Q: A glutamate stands among isoleucines and a leucine on one helix of the target, a DUF3310 domain-containing protein from Campylobacter. The binder is a nanobody.

Target sequence: MSIDYINKPPHYQAFGFESIKMVNIIVKEITWNGCVAAYVFNAIKYCIRAKYKNNFNQDKEKALFYIKAIIKEYEKNKNKSIKNTYKFEDIIKIENYLQRIAEKDKKLSKILKEIINENFLLAQQLIKKY

Starting nanobody: QVQLVETGGGSVQAGDSLTLSCAASERGAFNNASGWYRQVPGKEREPVAALSVILGRENYADSVEGRFTISRDNAKNTMYLRMSSLKPEDTAVYYCAAFVYVSYGSTRTYWGQGTQVTVSS

Here is the predicted structure of the unmutated complex.
């Protein structure tokens, strides 16, 4: 049985295997706080989902909730960063994913880039304007 | 089509430095992600260094971290690998790669023909 590509283009499935693979690359490096790993997972999830049908504002508010939680945890642990822990292959995978998102939604791709780069205050601002 | 040409290889002694260059035929070839790989005869080509423009990051194989530096010069459409504190284990053919996004999840990889680096004891 073939997948119905006409009625289900890739990005409207909200949060599929490709998104999970990308987010797993990121959150596996957050070993210092399992709650922060969960907050990052959910912030990205709700950003990706936000323009999917009639839950835009609700998902945007959920993303902002998790971004605020991340910011609070990083303020308590100012010396924590995962930017330099990614392997070569993982950086290429993340970049390819961000390019695919940018093809259809440049604003979303930039939000995700800033979350991945741990620029959470800028990500918060970009989500508010989204 | 993107063509990549490596230069700067050669024979040096352990402890020496060497800088490899990779010139691209197309403007923007290094605007996404690019990198250096190396291959020892009888082994698989392995990653050495990567540069991600979108993320603003550099990544290195554990065996070269602290010794090698990847960079690019957009005006010259050229990517570099500065290699210092070279070891005999760094002896390999070095390939540059450009990862160019074409659309809908496809990335086309362009490879140079390689440049030999030989490090003697």
């Amino acid at each position: 049985m073939s997948i119905d590509y006409i009625n289900k283009p890739p990005h409207y499935q909200a949060f599929g295997f490709e998104s999970i693979k990308m987010v797993n690359i990121i959150v596996k490096e957050i070993t210092w706080n399992g709650c922060v790993a969960a907050y990052v997972f959910n912030a990205i999830k709700y950003c990706i989902r936000a323009k999917y049908k009639n839950n835009f504002n609700q998902d945007k508010e959920k993303a902002l909730f998790y971004i605020k939680a991340i910011i609070k945890e990083y303020e308590k642990n100012k010396n924590k960063s995962i930017k330099n822990t990614y392997k070569f292959e993982d950086i290429i995978k993340i970049e390819n994913y961000l390019q695919r998102i940018a093809e259809k939604d440049k604003k979303l791709s930039k939000i995700l880039k800033e979350i991945i780069n741990e620029n959470f205050l800028l990500a918060q601002q970009l989500i508010k304007k989204y | 089509q993107v063509q990549l040409v490596e230069t700067g290889g050669g024979s040096v002694q352990a402890g020496d430095s060497l800088t490899l260059s990779c010139a691209a035929s197309e403007r923007g070839a290094f605007n996404n992600a690019s990198g250096w790989y190396r291959q020892v005869p009888g082994k698989e080509r392995e990653p050495v260094a990567a540069l991600s423009v979108i993320l603003g990051r550099e990544n290195y194989a554990d065996s070269v971290e602290g010794r090698f530096t990847i960079s690019r010069d957009n005006a010259k459409n050229t990517m570099y690998l500065r290699m210092s504190s070279l070891k005999p284990e760094d002896t390999a053919v070095y390939y540059c790669a450009a990862f160019v996004y074409v659309s809908y999840g496809s990335t086309r990889t362009y490879w140079g023909q390689g440049t030999q680096v030989t490090v003697s004891s």

How do they meet?

A: All structures and binding effects here are computed, not measured. Numbering runs sequentially along each chain, without an antibody scheme. That glutamate, E95, faces the binder's CDR1 and CDR2. The framework covers target F88, and CDR3 lies along target I92, N96 and R100. Each variant is compared with the reference, the best design so far.

Q: How does the L55T+F99N variant bind?

A: More weakly than the reference, by prediction. Binder L55 in CDR2 rests on target I94, L98 and I116, and F99 in CDR3 on I92. With smaller, polar replacements, no reliable pose emerges. Lost hydrophobic contact is plausible, but neither edit can be blamed individually.

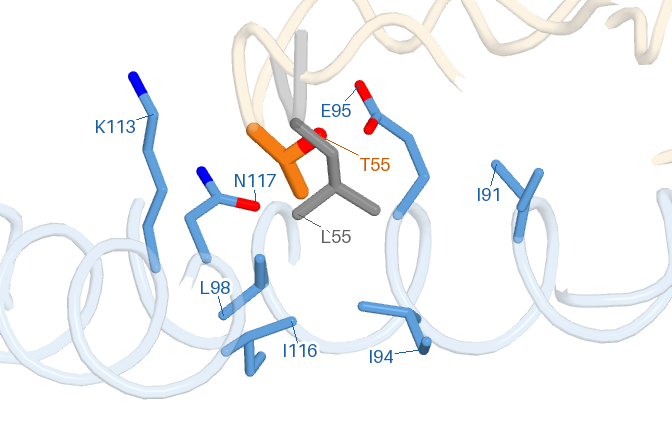
L55T near target I94, L98 and I116, with the old side chain gray, the new one orange and target residues blue. Only one of the repeated predictions is pictured each time, with dashes for its possible hydrogen bonds; the text goes by what most predictions agree on, which may be fewer bonds.

Q: After R57D, is binding more or less avid?

A: Far less avid, the prediction suggests. R57 in CDR2 lies against target Y86, and the aspartate variant cannot be placed with confidence. A short acid presumably lacks arginine's reach toward that loop.

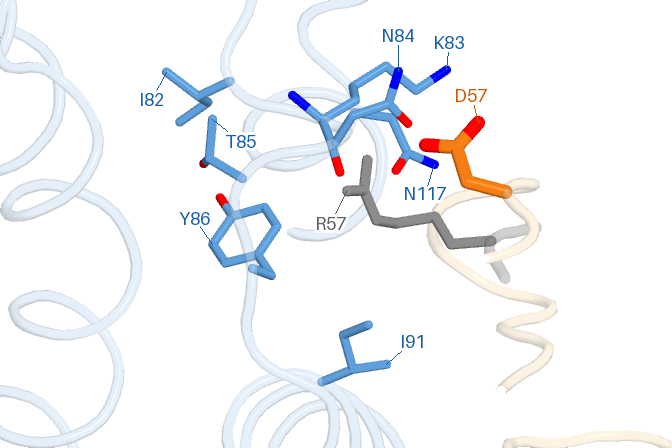
R57D near target N84, Y86 and N117.

Q: What happens when the binder carries S52A?

A: Predicted binding improves greatly, and this becomes the reference. In CDR2, serine's hydrogen bond to target E95 gives way to alanine packing against it. Binder L55 gains a backbone hydrogen bond to E95, while N32 loses its bond to target Q99. A methyl group may seat the glutamate better against the CDR2 backbone.

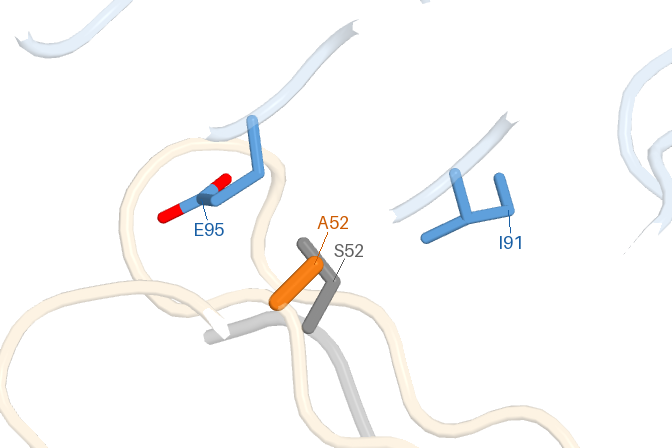
S52A beside target I91 and E95.

Q: Describe how the Y104W variant binds.

A: Much as the reference does, by prediction. In this reference, Y104 in CDR3 has no consistent partner. Tryptophan reaches target K8, apparently to little benefit, and is not kept.

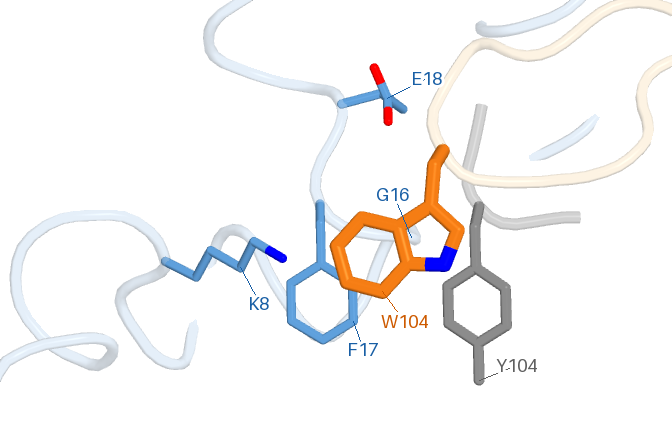
Y104W near target K8, F17 and E18.

Q: Is binding more or less avid after N59D?

A: Apparently neither; computed binding looks unchanged. This CDR2 position shifts from target F88 to I91, and binder R57 loses contact with target K83. The exchange seems roughly even, and asparagine stays.

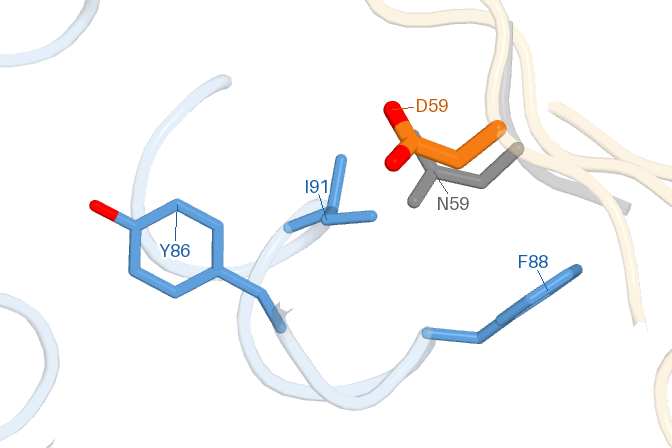
N59D beside target Y86, F88 and I91.

Q: What happens with N32H+Y101S?

A: Predicted binding improves, giving a new reference. In CDR1, histidine keeps asparagine's packing against target Q99 and adds a hydrogen bond. In CDR3, tyrosine leans on target R100, whereas serine hydrogen-bonds to it and touches N96. Both suit this polar stretch, but their contributions cannot be separated.

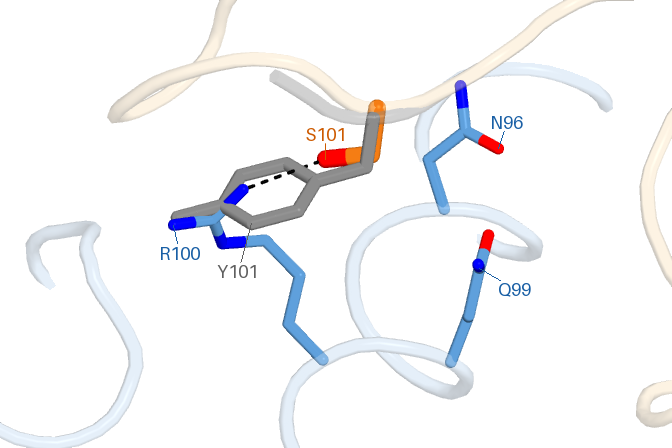
Y101S beside target N96, Q99 and R100.

Q: How does the S103Q variant compare?

A: It is predicted to bind about as well as the reference. S103 in CDR3 holds no lasting contact, and glutamine only grazes target R100. Binder G105 gains a backbone hydrogen bond to target E18, without evident benefit.

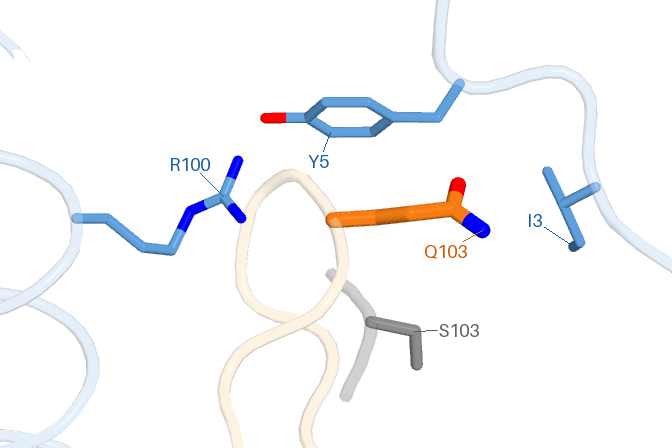
S103Q near target I3, Y5 and R100.

Q: Does Y104H make binding more or less avid?

A: Neither, the prediction suggests. Tyrosine now brushes target E18, and histidine brushes E18 and R100. Such glancing contacts probably contribute little.

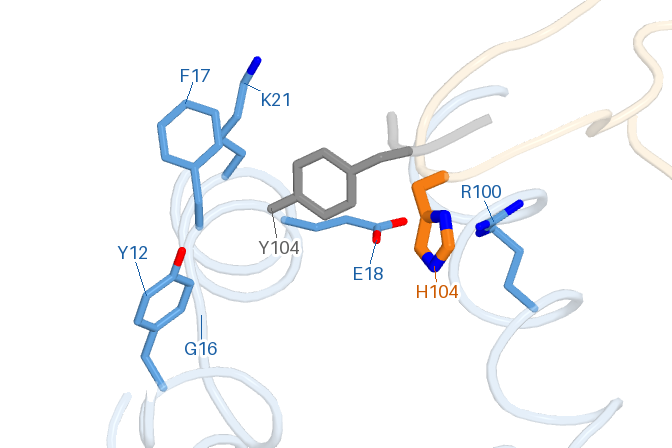
Y104H near target E18, K21 and R100.

Q: What happens when the binder carries A33K?

A: Predicted binding deteriorates sharply. A33 in CDR1 sits against target I92 and E95, and lysine leaves no trustworthy pose. Despite the nearby negative charge, there is probably no room for a long side chain.

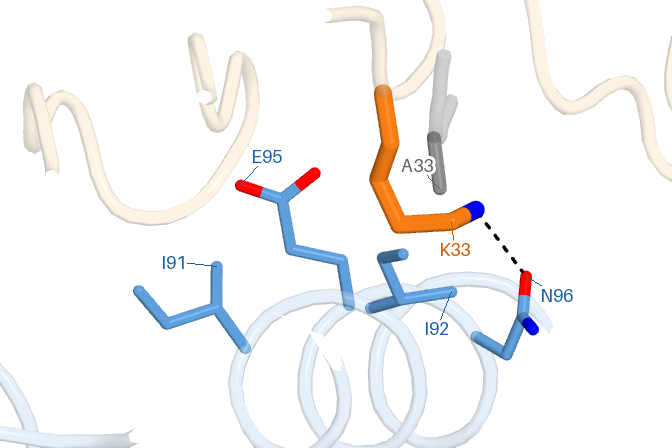
A33K beside target I92, E95 and N96.

Q: Describe the binding of the V53K variant.

A: It is predicted to be weaker than the reference's. Either residue at this CDR2 position hydrogen-bonds to target E95 through its backbone, so the contacts do not explain the loss.

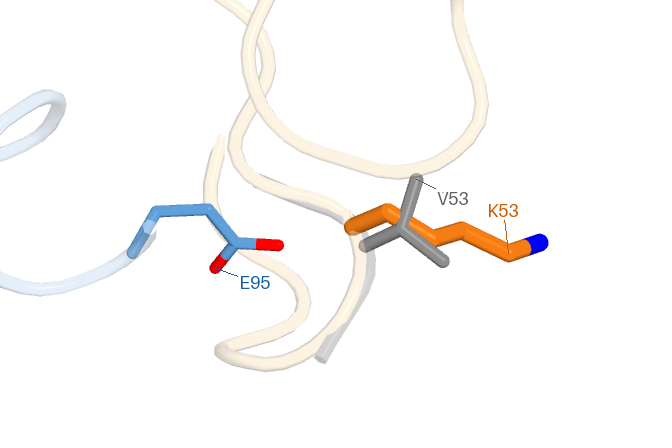
V53K beside target E95.

Q: After S103E, is binding more or less avid?

A: Computed binding looks unchanged. Glutamate might pair with target R100, but it merely skims it, where serine has no stable contact.

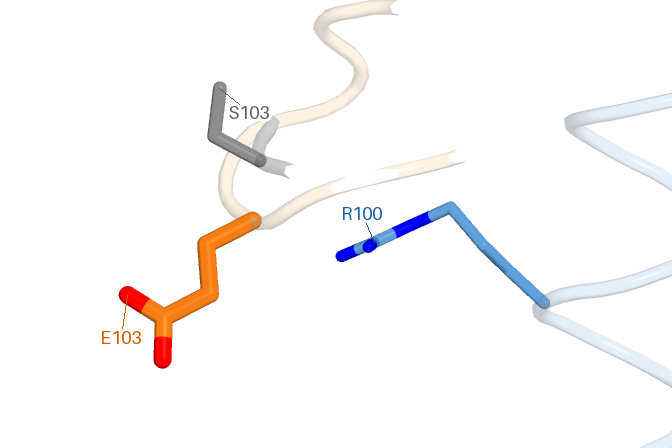
S103E near target R100.

Q: What happens with L55I?

A: Predicted binding stays level. Isoleucine keeps target I94 and L98, trades I116 for I91 and E95, and preserves the backbone hydrogen bonds to E95 and N117. Elsewhere, binder R57 gains a bond to target N84, and S101 and S103 replace T107 in bonding to N96. Either hydrophobic shape seems to fit; leucine stays.

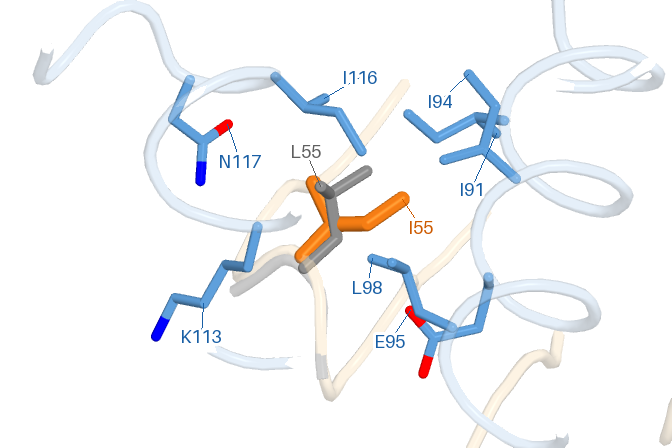
L55I among target I91, I94, L98 and I116.

Q: How does the V102A variant bind?

A: Like the reference, by prediction. Neither residue at this CDR3 position steadily touches the target, so trimming it probably costs little.

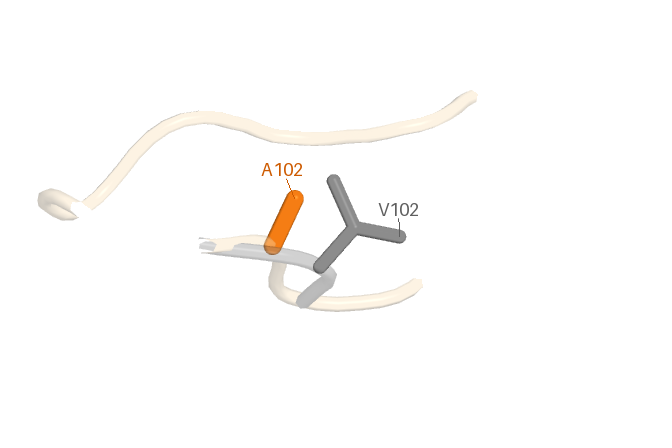
V102A, with no target residue close enough to be drawn.

Q: Is binding more or less avid after A33H+Y104F?

A: Far less avid, by prediction. Histidine still meets target I92 and E95, phenylalanine loses tyrosine's faint touch on E18, and binder T107 loses its hydrogen bond to target N96. Crowding at position 33 would fit the A33K result, though this pair does not isolate it.

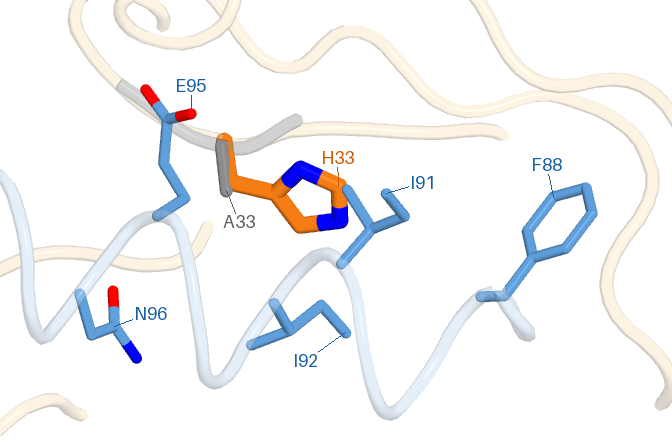
A33H beside target I92, E95 and N96.

Q: What happens when the current reference carries Y104W?

A: Predicted binding improves, and the edit is kept. Where tyrosine just grazes target E18, tryptophan hydrogen-bonds to its backbone and nestles against E18, M22, Y97, R100 and I101. Binder H32 gains contact with E95, V102 bonds to R100 through its backbone, and S101 takes over T107's bond to N96. Y104W is neutral before N32H+Y101S, so that pair may let the large ring reach this pocket.

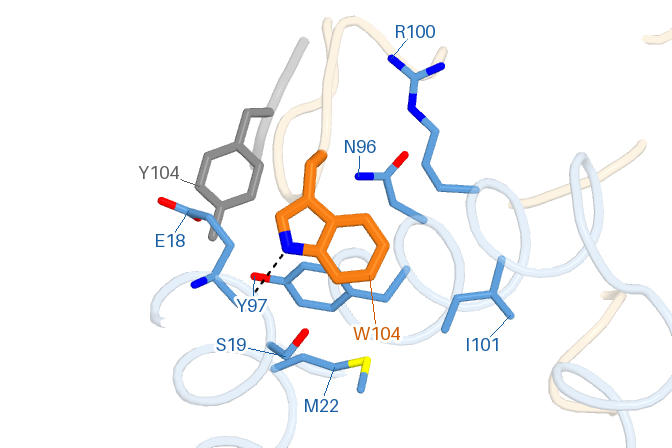
Y104W among target E18, M22, Y97, R100 and I101.

Q: Describe how the V53H+I54W variant binds.

A: More weakly than the reference, by prediction. Both CDR2 positions keep their backbone bonds to target E95. Tryptophan gives up isoleucine's packing on E95, retains L98 and Q99, and extends toward A102, S109 and K113. Binder H32, however, loses E95 and Q99. The added bulk may displace CDR1, but either edit could be responsible.

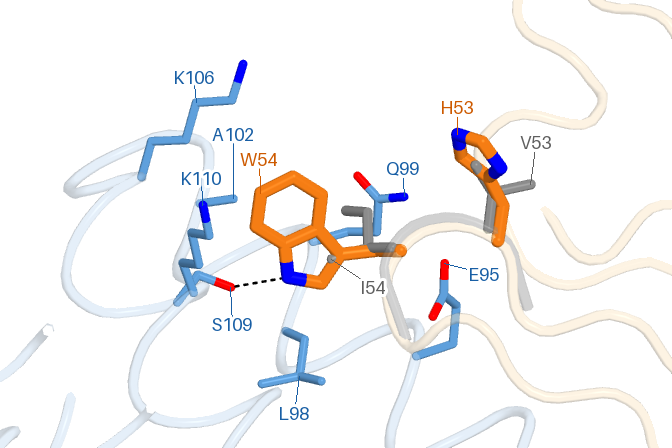
V53H+I54W near target E95, L98, Q99 and S109.

Q: After A52T, is binding more or less avid?

A: Apparently neither, in the prediction. Threonine keeps alanine's contact with target E95 and adds I91, which binder N59 also reaches, while V102 loses its bond to target R100. Threonine's methyl group may stand in for alanine's. The reference is unchanged.

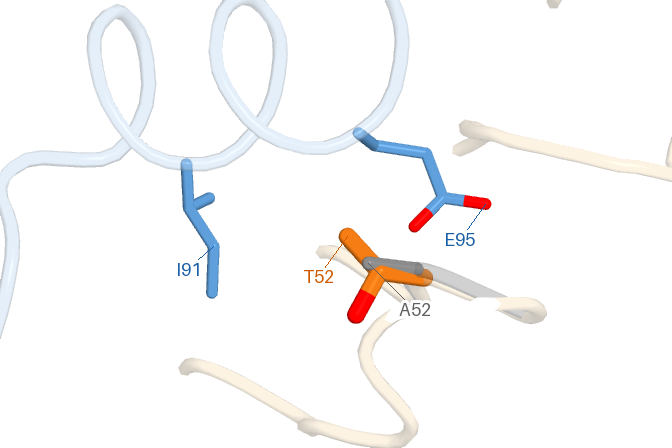
A52T beside target I91 and E95.

Q: Which design is best overall?

A: The one carrying N32H+S52A+Y101S+Y104W. It has a confidently modelled interface and is predicted to bind far better than the start.

Final nanobody: QVQLVETGGGSVQAGDSLTLSCAASERGAFNHASGWYRQVPGKEREPVAALAVILGRENYADSVEGRFTISRDNAKNTMYLRMSSLKPEDTAVYYCAAFVSVSWGSTRTYWGQGTQVTVSS

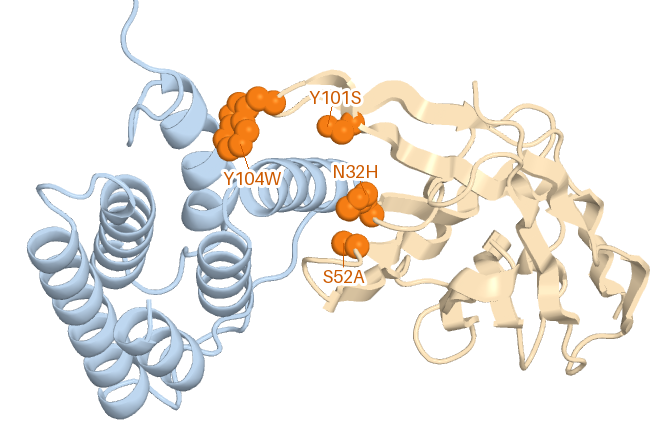
The final complex, with the target pale blue, the binder pale orange and side chains that differ from the start as orange spheres.

Q: What does this target want from a binder?

A: The predictions favor a close fit around target E95, with alanine at binder position 33, alanine or threonine at 52, and backbone hydrogen bonds from 53 through 55. Hydrophobic side chains cover the neighboring surface: I54 and leucine or isoleucine at 55 on target L98, F99 on I92, and P47 and A50 on F88. Binder R57 reaches target N84, Y86 and N117.

On the polar side, they favor H32 and S101 together, bonding to target Q99, N96 and R100. With that pair present, tryptophan at 104 fills the pocket by target M22 and Y97. Binder positions 102 and 103 tolerate the changes tried.

They disfavor bulk at 33, aspartate at 57, lysine at 53, and the pairs L55T+F99N and V53H+I54W. Adding a charge near an opposite one on the target brings no predicted gain by itself.